Q: The target is the putative homeobox protein PKNOX2-like, from Penaeus.

Target sequence: MNASLSASDSRRRTHQHPREAIEVLTAWLTEHRDHPYPDDDQKASLVRRTGLSTQQVGHWFTNARRRLLPKLRADLTKE

Starting antibody Fv, each chain numbered sequentially: VH: QVQLTESGPGLVAPSQSLSITCTVSGFSLTLSMIHWVRQPPGKGLEWLVVIYMSGSAIYNSALKSRLSISKDNSKSQVFLKMNSLQTDDTAMYYCARGFDMQYWGQGTTLTVSS VL: DIELTQSPATLSVTPGDSVSLSCRASQSVSKVLHWYQQKSHESPRLLIKYASTLESGIPSRFSGSGSGTDFTLSINSVETEDFGMYFCQQSLDLLYTFGGGTKLEIK

This is the structural model for those sequences.
Amino acid sequence: MNASLSASDSRRRTHQHPREAIEVLTAWLTEHRDHPYPDDDQKASLVRRTGLSTQQVGHWFTNARRRLLPKLRADLTKE
Amino acid sequence: QVQLTESGPGLVAPSQSLSITCTVSGFSLTLSMIHWVRQPPGKGLEWLVVIYMSGSAIYNSALKSRLSISKDNSKSQVFLKMNSLQTDDTAMYYCARGFDMQYWGQGTTLTVSS
Amino acid sequence: DIELTQSPATLSVTPGDSVSLSCRASQSVSKVLHWYQQKSHESPRLLIKYASTLESGIPSRFSGSGSGTDFTLSINSVETEDFGMYFCQQSLDLLYTFGGGTKLEIK
């Protein structure tokens, strides 16, 4: 473990504003609504793009599949 | 029946501005992100910009000073503006839907010439 | 920006041949690398996402492999409708980039 691994690396990640992170995750969920479970590689990409931790991305999807996905599916069936 | 259709002026003089429109149907702009991608004649694809559901955008860093993107959700239209056109901006311009860019329009040709 | 270099620039083959197209990234993109096909006078078409996942409706003769910086698109037994341009694209970064393309043409 190198000395620069710590909080300084975490704090200097290109973390987007919470709005941008949510937009990325929501876009992914919408497009993968038929199988709304990112695999390990897909989750790693979402982690890098959002600046969130793996746990935060996983938690977001757990909640979004329950709370957001039904609304998305309802809106999409109007089309 | 996701569809995207680009429209624009076709021919524009150097130093002028481009304004092109992507009109979408079969989905809502409040639920999808839209990209613009261009392709010069006989060359490869160049990603230009993405606009998110909220209207915020991320631009190609080399072109950021000349590009702006906006949309009108109620009209199902996305607008791309490019300033200070030069002849090497001549290309086919495409809009594409989504994180994975699964759906593309047919493109619209822009020629920048005197 | 993450640069993608495709090789060869042109690949001439006879229908029935099996071929591989290469894409190399200037830095690791993990598996966040996608492949598109573009036939003459058509828009690009997504073939493979995340290095190896075949898009719905794409024939099984297409496959993808790789991770990190080196990626391959393979076509088993090329058919006449497969001739055209092939592009790789990465979306690991917020700034998307495409490779320069490989032209697959009839020998």
């Amino acid at each position: 473990m190198n000395a620069s691994l710590s909080a300084s690396d975490s704090r200097r990640r290109t973390h987007q504003h919470p709005r941008e992170a949510i937009e990325v995750l929501t876009a992914w969920l919408t497009e993968h609504r038929d199988h709304p479970y990112p695999d390990d590689d897909q989750k790693a990409s979402l982690v890098r793009r959002t600046g969130l931790s793996t746990q935060q991305v996983g938690h977001w999807f757990t909640n979004a599949r329950r709370r957001l996905l039904p609304k998305l599916r309802a809106d999409l069936t109007k089309e | 029946q996701v569809q995207l259709t680009e429209s624009g002026p076709g021919l524009v003089a150097p130093s002028q501005s481009l304004s092109i429109t992507c009109t979408v149907s079969g989905f809502s702009l409040t639920l999808s992100m839209i990209h613009w991608v261009r392709q010069p004649p006989g060359k490869g694809l160049e990603w230009l910009v993405v606009i998110y559901m909220s209207g915020s955008a991320i631009y190609n860093s080399a072109l950021k000073s000349r590009l702006s993107i906006s949309k009108d959700n109620s009209k199902s239209q996305v607008f791309l503006k490019m300033n200070s056109l030069q002849t090497d901006d001549t290309a086919m311009y495409y809009c594409a839907r989504g994180f994975d860019m699964q759906y593309w329009g047919q493109g619209t040709t822009l020629t920048v010439s005197s | 920006d993450i640069e993608l270099t495709q090789s060869p620039a042109t690949l001439s083959v006879t229908p029935g041949d099996s071929v591989s197209l290469s894409c190399r990234a200037s830095q690791s993109v993990s598996k966040v690398l996608h492949w598109y096909q573009q036939k003459s006078h058509e828009s690009p078409r997504l073939l493979i996402k995340y290095a190896s996942t075949l898009e719905s409706g794409i024939p099984s003769r297409f496959s993808g492999s790789g991770s990190g910086t080196d990626f391959t698109l393979s076509i088993n037994s090329v058919e006449t409708e497969d001739f055209g341009m092939y592009f790789c694209q990465q979306s690991l970064d917020l700034l998307y980039t495409f490779g320069g393309g490989t032209k697959l043409e009839i020998k």

A: Every structure and binding outcome here is computed rather than measured.

Q: The first candidate is light L94Y, in CDR-L3, where leucine only grazes target Q16 and R49. What's the predicted binding outcome?

A: An improvement, so it becomes the working design. The tyrosine only brushes target H15 and R49, but light L92 gains a backbone hydrogen bond to target S45, and light D93 settles against target R48. The benefit may come from a better-seated loop.

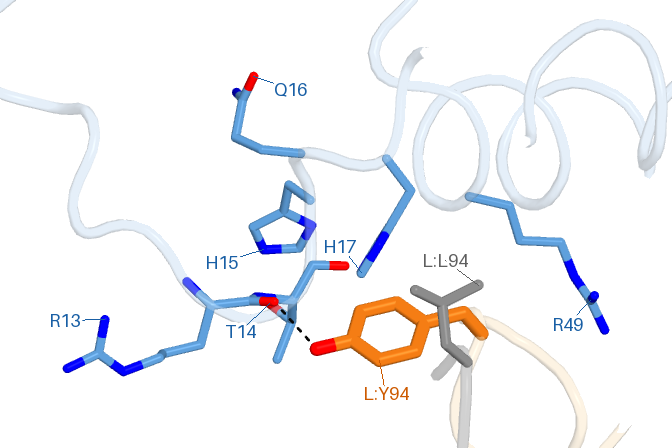
Light L94Y near target H15, Q16 and R49, with the old side chain gray, the new one orange and target residues blue. Throughout, dashed lines are the polar contacts of just the one model drawn; a bond that most other predictions lack is treated as absent in the text.

Q: Heavy M53, in CDR-H2, lies against target E23, T26 and A27, while light V32, in CDR-L1, skims target D41 and S45. Would heavy M53G with light V32L hurt the binder's grip?

A: Yes, predicted binding weakens. The leucine presses against target D41 and S45, and heavy M33 reaches target A27, but the glycine hardly meets target E23. Losing methionine's cover over that helix is a plausible cost, though neither substitution is tested alone.

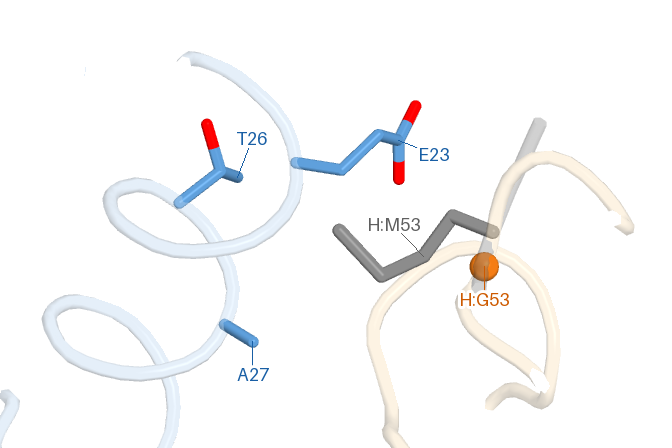
Heavy M53G beside target E23, T26 and A27.

Q: Light D93, in CDR-L3, rests against target R48 and forms a salt bridge with it. Does light D93S leave binding intact?

A: No, it impairs modelled binding. Serine only brushes target R48 and R49, and the bond from light L92 to target S45 disappears. A short, neutral side chain apparently cannot replace the charge pairing.

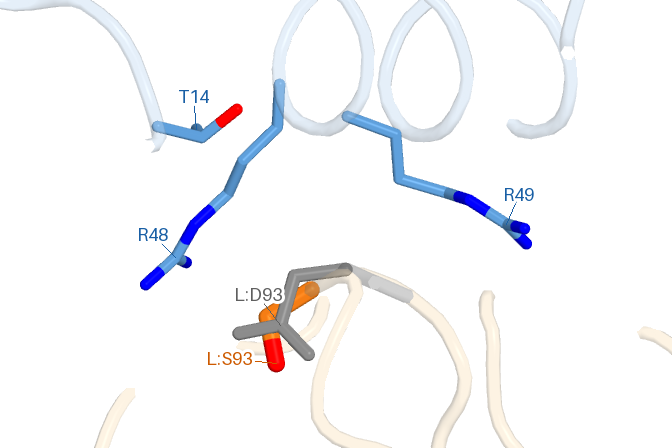
Light D93S near target R48 and R49.

Q: Suppose light D93S, removing that bridge, comes with light Y94Q, replacing the tyrosine that skims target H15 and R49. Is that an upgrade over the working design?

A: No, it's a predicted sideways move, and is not kept. Both new residues touch the target only faintly, while heavy Y52 gains contact with target A27 and heavy S56 bonds to target E23. Since light D93S alone does worse, glutamine seems to compensate, perhaps through these distant adjustments.

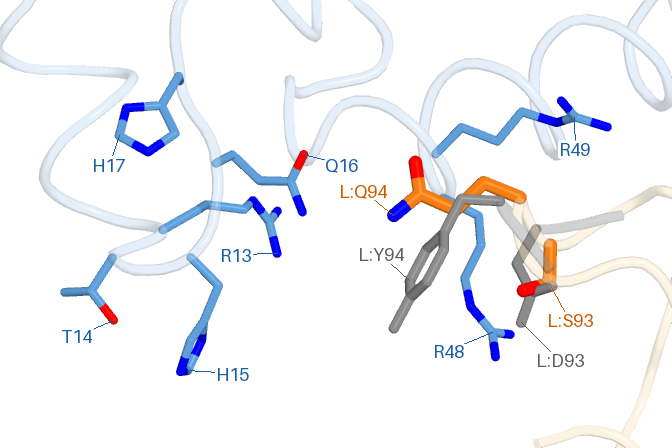
Light Y94Q and D93S near target H15, R48 and R49.

Q: Heavy S54, in CDR-H2, sits against target E23 and makes a backbone hydrogen bond to it. Heavy S54E: good idea or bad idea for binding?

A: Bad idea; predicted binding drops sharply. No reliable bound arrangement emerges, so the new contacts are unknown. Repulsion is the likely cause, with a negative charge placed near target E23 and E20.

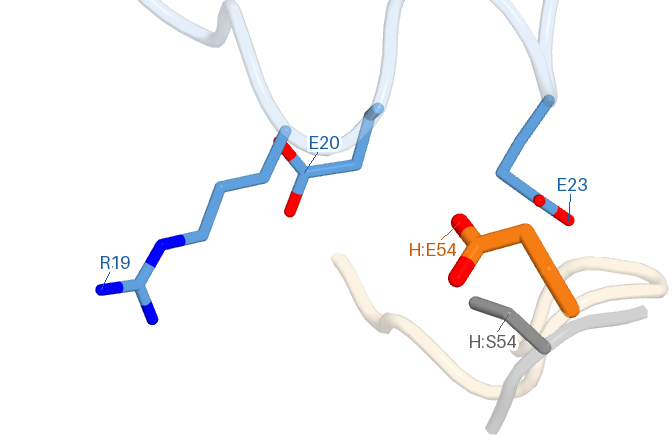
Heavy S54E near target R19, E20 and E23, with the variant laid onto the earlier design's pose.

Q: Heavy G98, in CDR-H3, just reaches target E31, and light Y50, in CDR-L2, leans on target Q42. With heavy G98S and light Y50V, does the binder hold on as well as before?

A: No, it is expected to hold less well. Serine moves up against target E31, but valine only grazes target D39, D41 and Q42. Valine may be too short to replace the ring, or the loop may need its glycine.

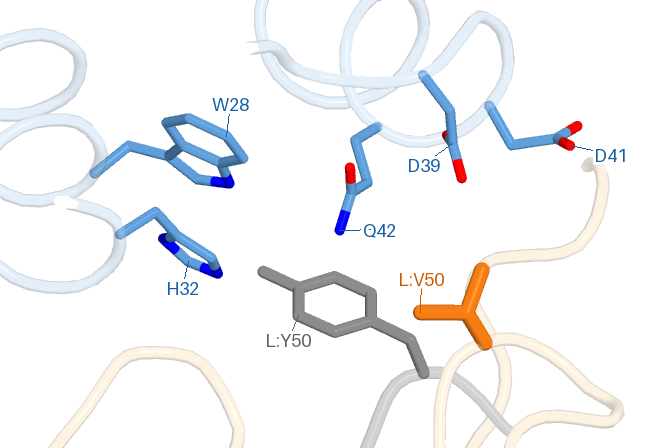
Light Y50V near target D39, D41 and Q42.

Q: Heavy S32, in CDR-H1, has no lasting contact with the target. What's the binding outcome of heavy S32Y?

A: A predicted improvement, and it joins light L94Y in the working design. The tyrosine lies against target T30, E31 and L76, and light Y50 gains a hydrogen bond to target W28, although heavy F99 leaves target A27. The large ring probably spans a gap that serine leaves open.

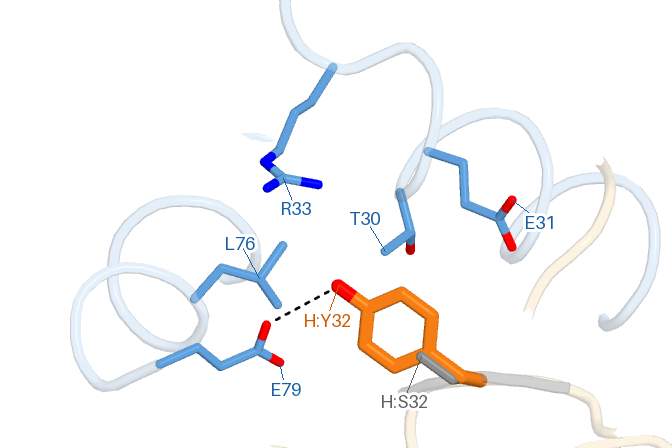
Heavy S32Y beside target T30, E31 and L76.

Q: Heavy S54 now bonds to target E23 through both backbone and side chain. Would heavy S54M hurt the grip?

A: No, modelled binding holds steady, and the working design stays. Methionine keeps the backbone bond and stretches along target R19 and E23, perhaps offsetting the lost hydroxyl. That suggests glutamate's problem here is charge rather than length.

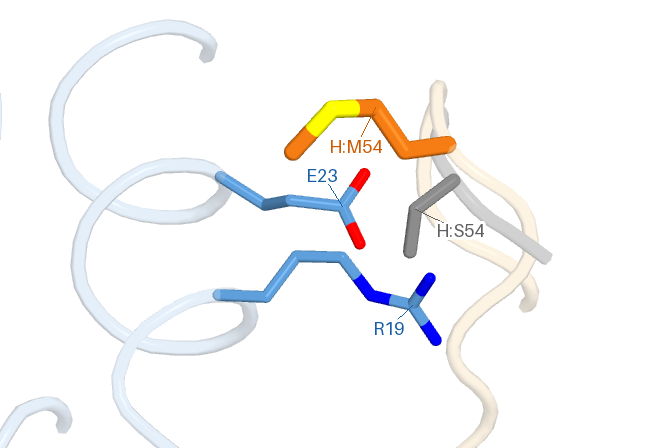
Heavy S54M beside target R19 and E23.

Q: Does light D93W, replacing the aspartate paired with target R48, leave binding intact?

A: No, predicted binding suffers. Tryptophan still lies against target R48, but the salt bridge goes, as do the bonds from light L92 to target S45 and light Y50 to target W28. Bulk seems a poor substitute for charge here.

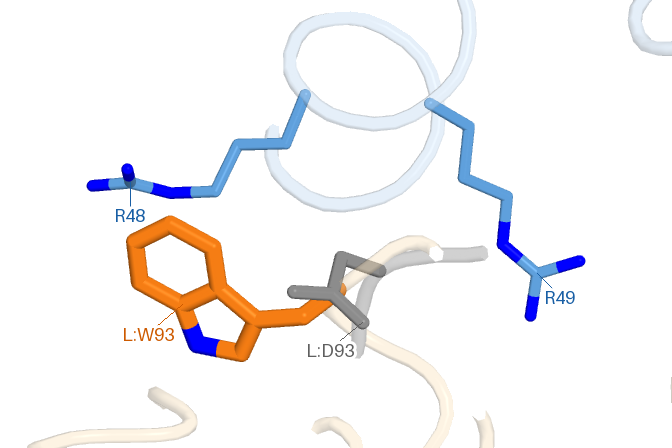
Light D93W near target R48 and R49.

Q: Heavy D100, in CDR-H3, bonds to target H32 and, through the backbone, to target E31, whose negative charge sits close to its own. Is heavy D100S an upgrade?

A: No, it's a predicted downgrade. Serine removes the charge conflict and adds a bond to target E31, but the bond to target H32 is lost, and heavy Y32 slips off target E31. Those contacts may be worth more than the relief from repulsion.

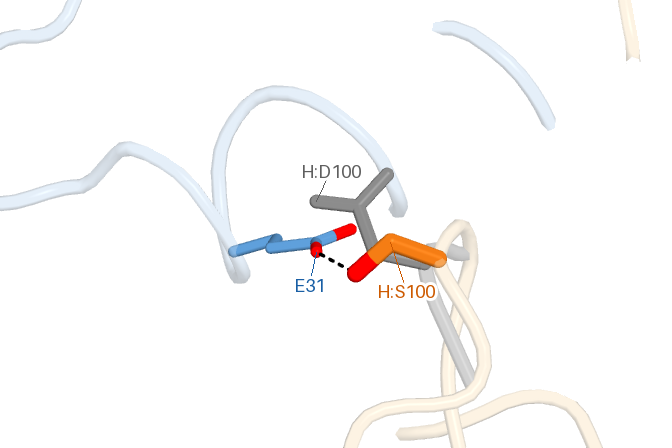
Heavy D100S beside target E31, with the old binder laid onto the new pose.

Q: Heavy F99, in CDR-H3, nestles against target W28, L46 and R49, with a backbone bond to target E31. Light D93 pairs with target R48. Heavy F99A with light D93L: good idea or bad?

A: Bad idea; expected affinity falls steeply, with no dependable pose to inspect. Removing both a well-packed ring and a salt bridge probably costs too much, though their shares cannot be separated.

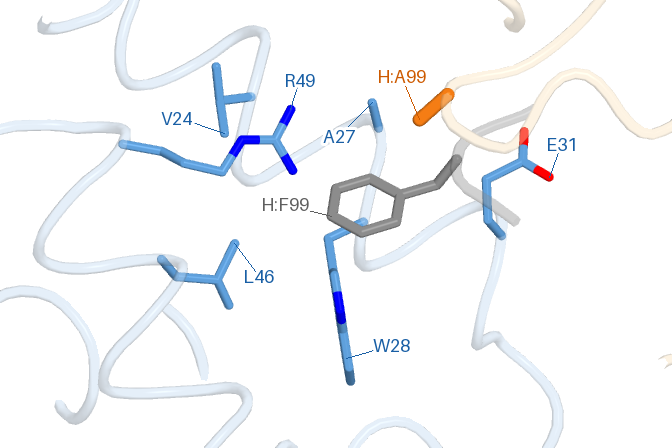
Heavy F99A shown with target W28, E31, L46 and R49.

Q: Heavy I58, in CDR-H2, makes only glancing contact with target E20. Does heavy I58T hold on as well as before?

A: Yes, about as well in the prediction, and it is not adopted. Threonine bonds to target E20, while heavy Y52 loses contact with target V24. The two may cancel, or the new bond may be worth little in competition with water.

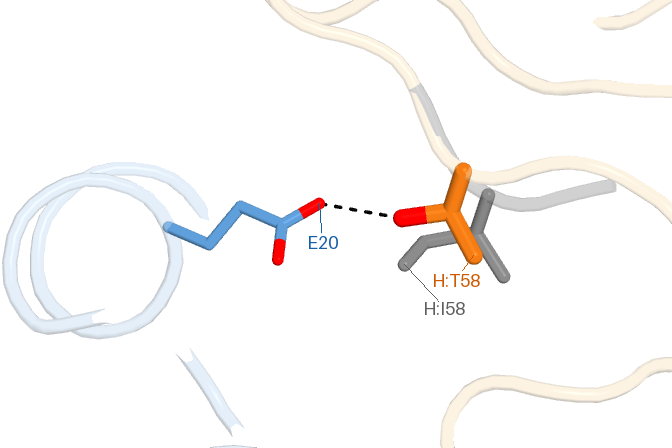
Heavy I58T beside target E20.

Q: What's the binding outcome of heavy F99T alone, replacing the ring against target W28, L46 and R49?

A: No meaningful predicted shift, so phenylalanine stays. Threonine gives up that packing but keeps the backbone bond to target E31 and adds a side-chain bond to it. Heavy S56 also bonds to target E20. Polar contacts seem able to compensate, so the ring is not essential.

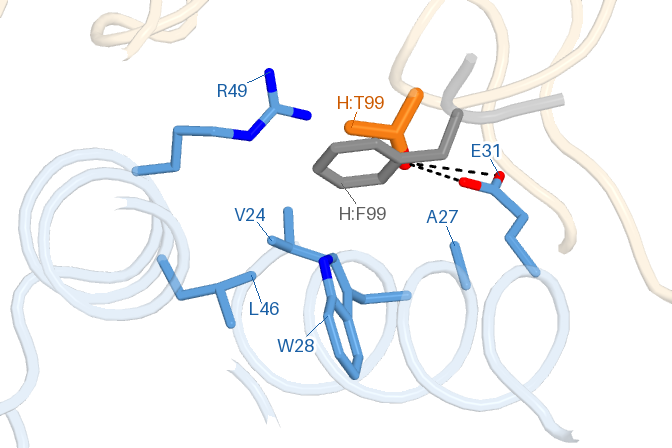
Heavy F99T near target W28, E31 and R49.

Q: Heavy M53 covers target E23, T26 and A27, with a backbone bond to the glutamate, and light D93 bridges to target R48. Would heavy M53K with light D93E hurt the grip?

A: Yes, modelled binding weakens greatly. Light E93 keeps the bridge, but lysine only skims target E23, T26 and L72, and the backbone bonds from heavy 53 and 54 to target E23 vanish. Lysine's charge may suit this partly nonpolar patch poorly, though light D93E could also contribute.

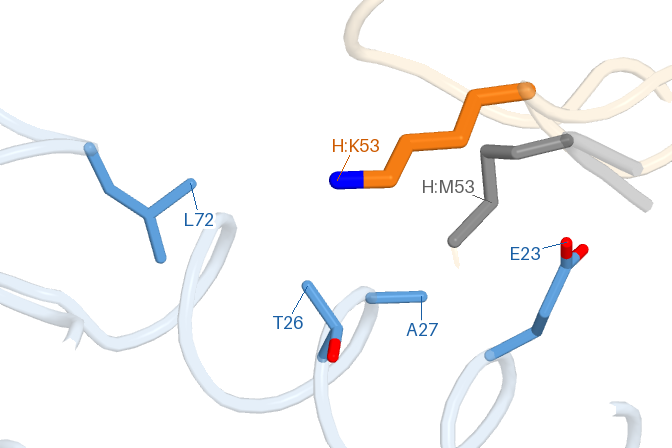
Heavy M53K near target E23, T26, A27 and L72.

Q: Heavy G98 has only its faint contact with target E31. Does heavy G98F leave binding intact?

A: No, it severely impairs predicted binding. The ring reaches target A27 and R49, but heavy F99 loses its backbone bond to target E31, heavy Y32 leaves that residue too, and light Y50 loses its bond to target W28. The added bulk probably displaces the loop.

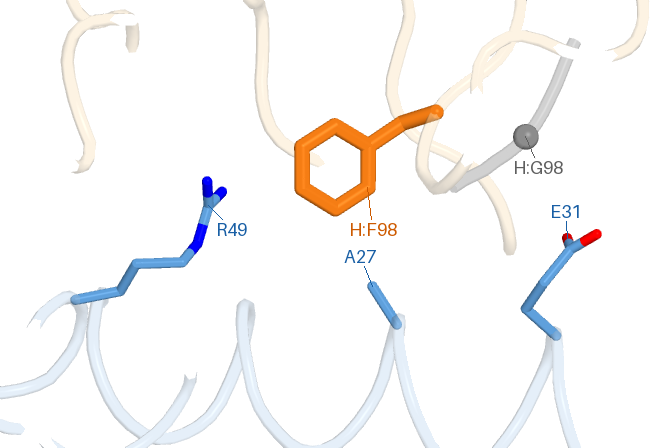
Heavy G98F near target A27, E31 and R49.

Q: Heavy S54 bonds to target E23, and light D93 pairs with target R48. Is heavy S54T with light D93E an upgrade?

A: No, the prediction is a downgrade. Both keep their side-chain interactions, and light Y94 gains a bond to target R49. However, backbone bonds disappear from heavy 53 and 54 to target E23, and from light L92 to target S45. Either substitution could be nudging the loops out of place.

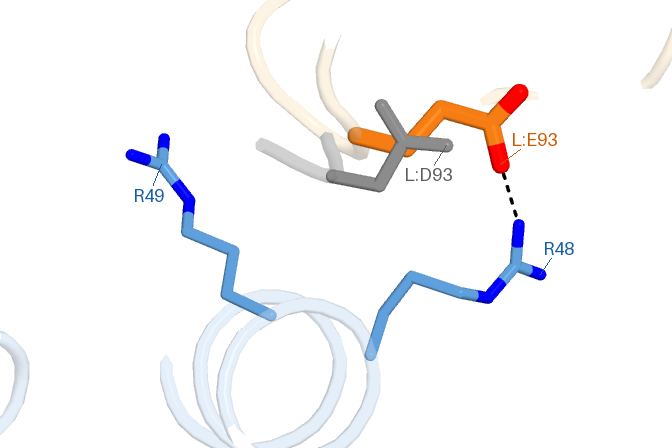
Light D93E near target R48 and R49.

Q: Heavy F99 sits against target W28, L46 and R49 and bonds to target E31. Light L92, in CDR-L3, touches target S45 and R48, with a backbone bond to the serine. Heavy F99I with light L92F: good idea or bad?

A: Good idea; predicted affinity rises, and both enter the working design. Isoleucine fits against target W28, E31 and R49, phenylalanine extends to target A44, and both backbone bonds survive. Light Y50 now engages target H32, though light S30 loses a bond to target D41. A closer fit is plausible, but neither substitution can be credited alone.

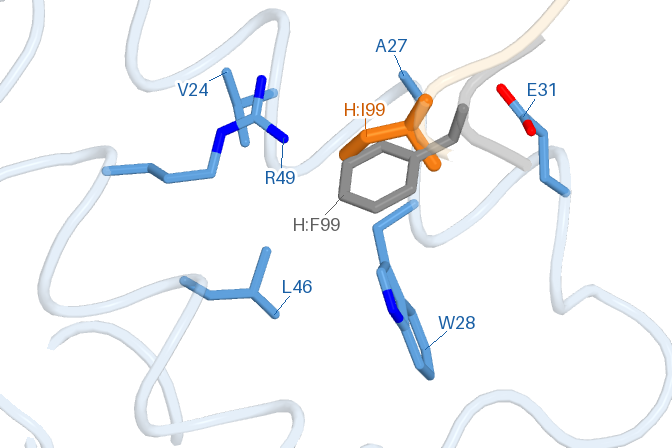
Heavy F99I beside target W28, E31 and R49.

Q: Which design is best overall?

A: The one carrying heavy S32Y and F99I with light L92F and L94Y. It is predicted to bind far better than the start, with a confidently modelled interface.

Final sequence: VH: QVQLTESGPGLVAPSQSLSITCTVSGFSLTLYMIHWVRQPPGKGLEWLVVIYMSGSAIYNSALKSRLSISKDNSKSQVFLKMNSLQTDDTAMYYCARGIDMQYWGQGTTLTVSS VL: DIELTQSPATLSVTPGDSVSLSCRASQSVSKVLHWYQQKSHESPRLLIKYASTLESGIPSRFSGSGSGTDFTLSINSVETEDFGMYFCQQSFDYLYTFGGGTKLEIK

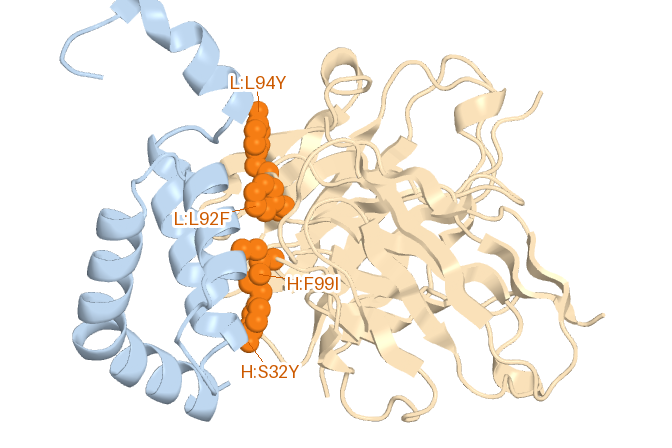
The whole final complex, with the target pale blue, the binder pale orange and side chains that differ from the start as orange spheres.

Q: What does this target want from a binder?

A: Along the target helix from E20 to H32, the predictions favor tyrosine at heavy 32, methionine at heavy 53 and an uncharged residue such as serine or methionine at heavy 54. In CDR-H3 they favor glycine at 98, aspartate at 100, and a residue at 99 that keeps the backbone bond to target E31, with isoleucine in the best design.

Around target Q42 to R49, they favor tyrosine at light 50, a large nonpolar residue at light 92 and aspartate at light 93 to pair with target R48. Tyrosine at light 94 reaches target H15 and Q16. The preferences at heavy 53, light 50 and light 92, and for isoleucine at heavy 99, rest on paired substitutions and are less certain.

The predictions argue against negative charge at heavy 54, bulk at heavy 98, and new contacts that come at the cost of backbone bonds to target E23, E31 or S45.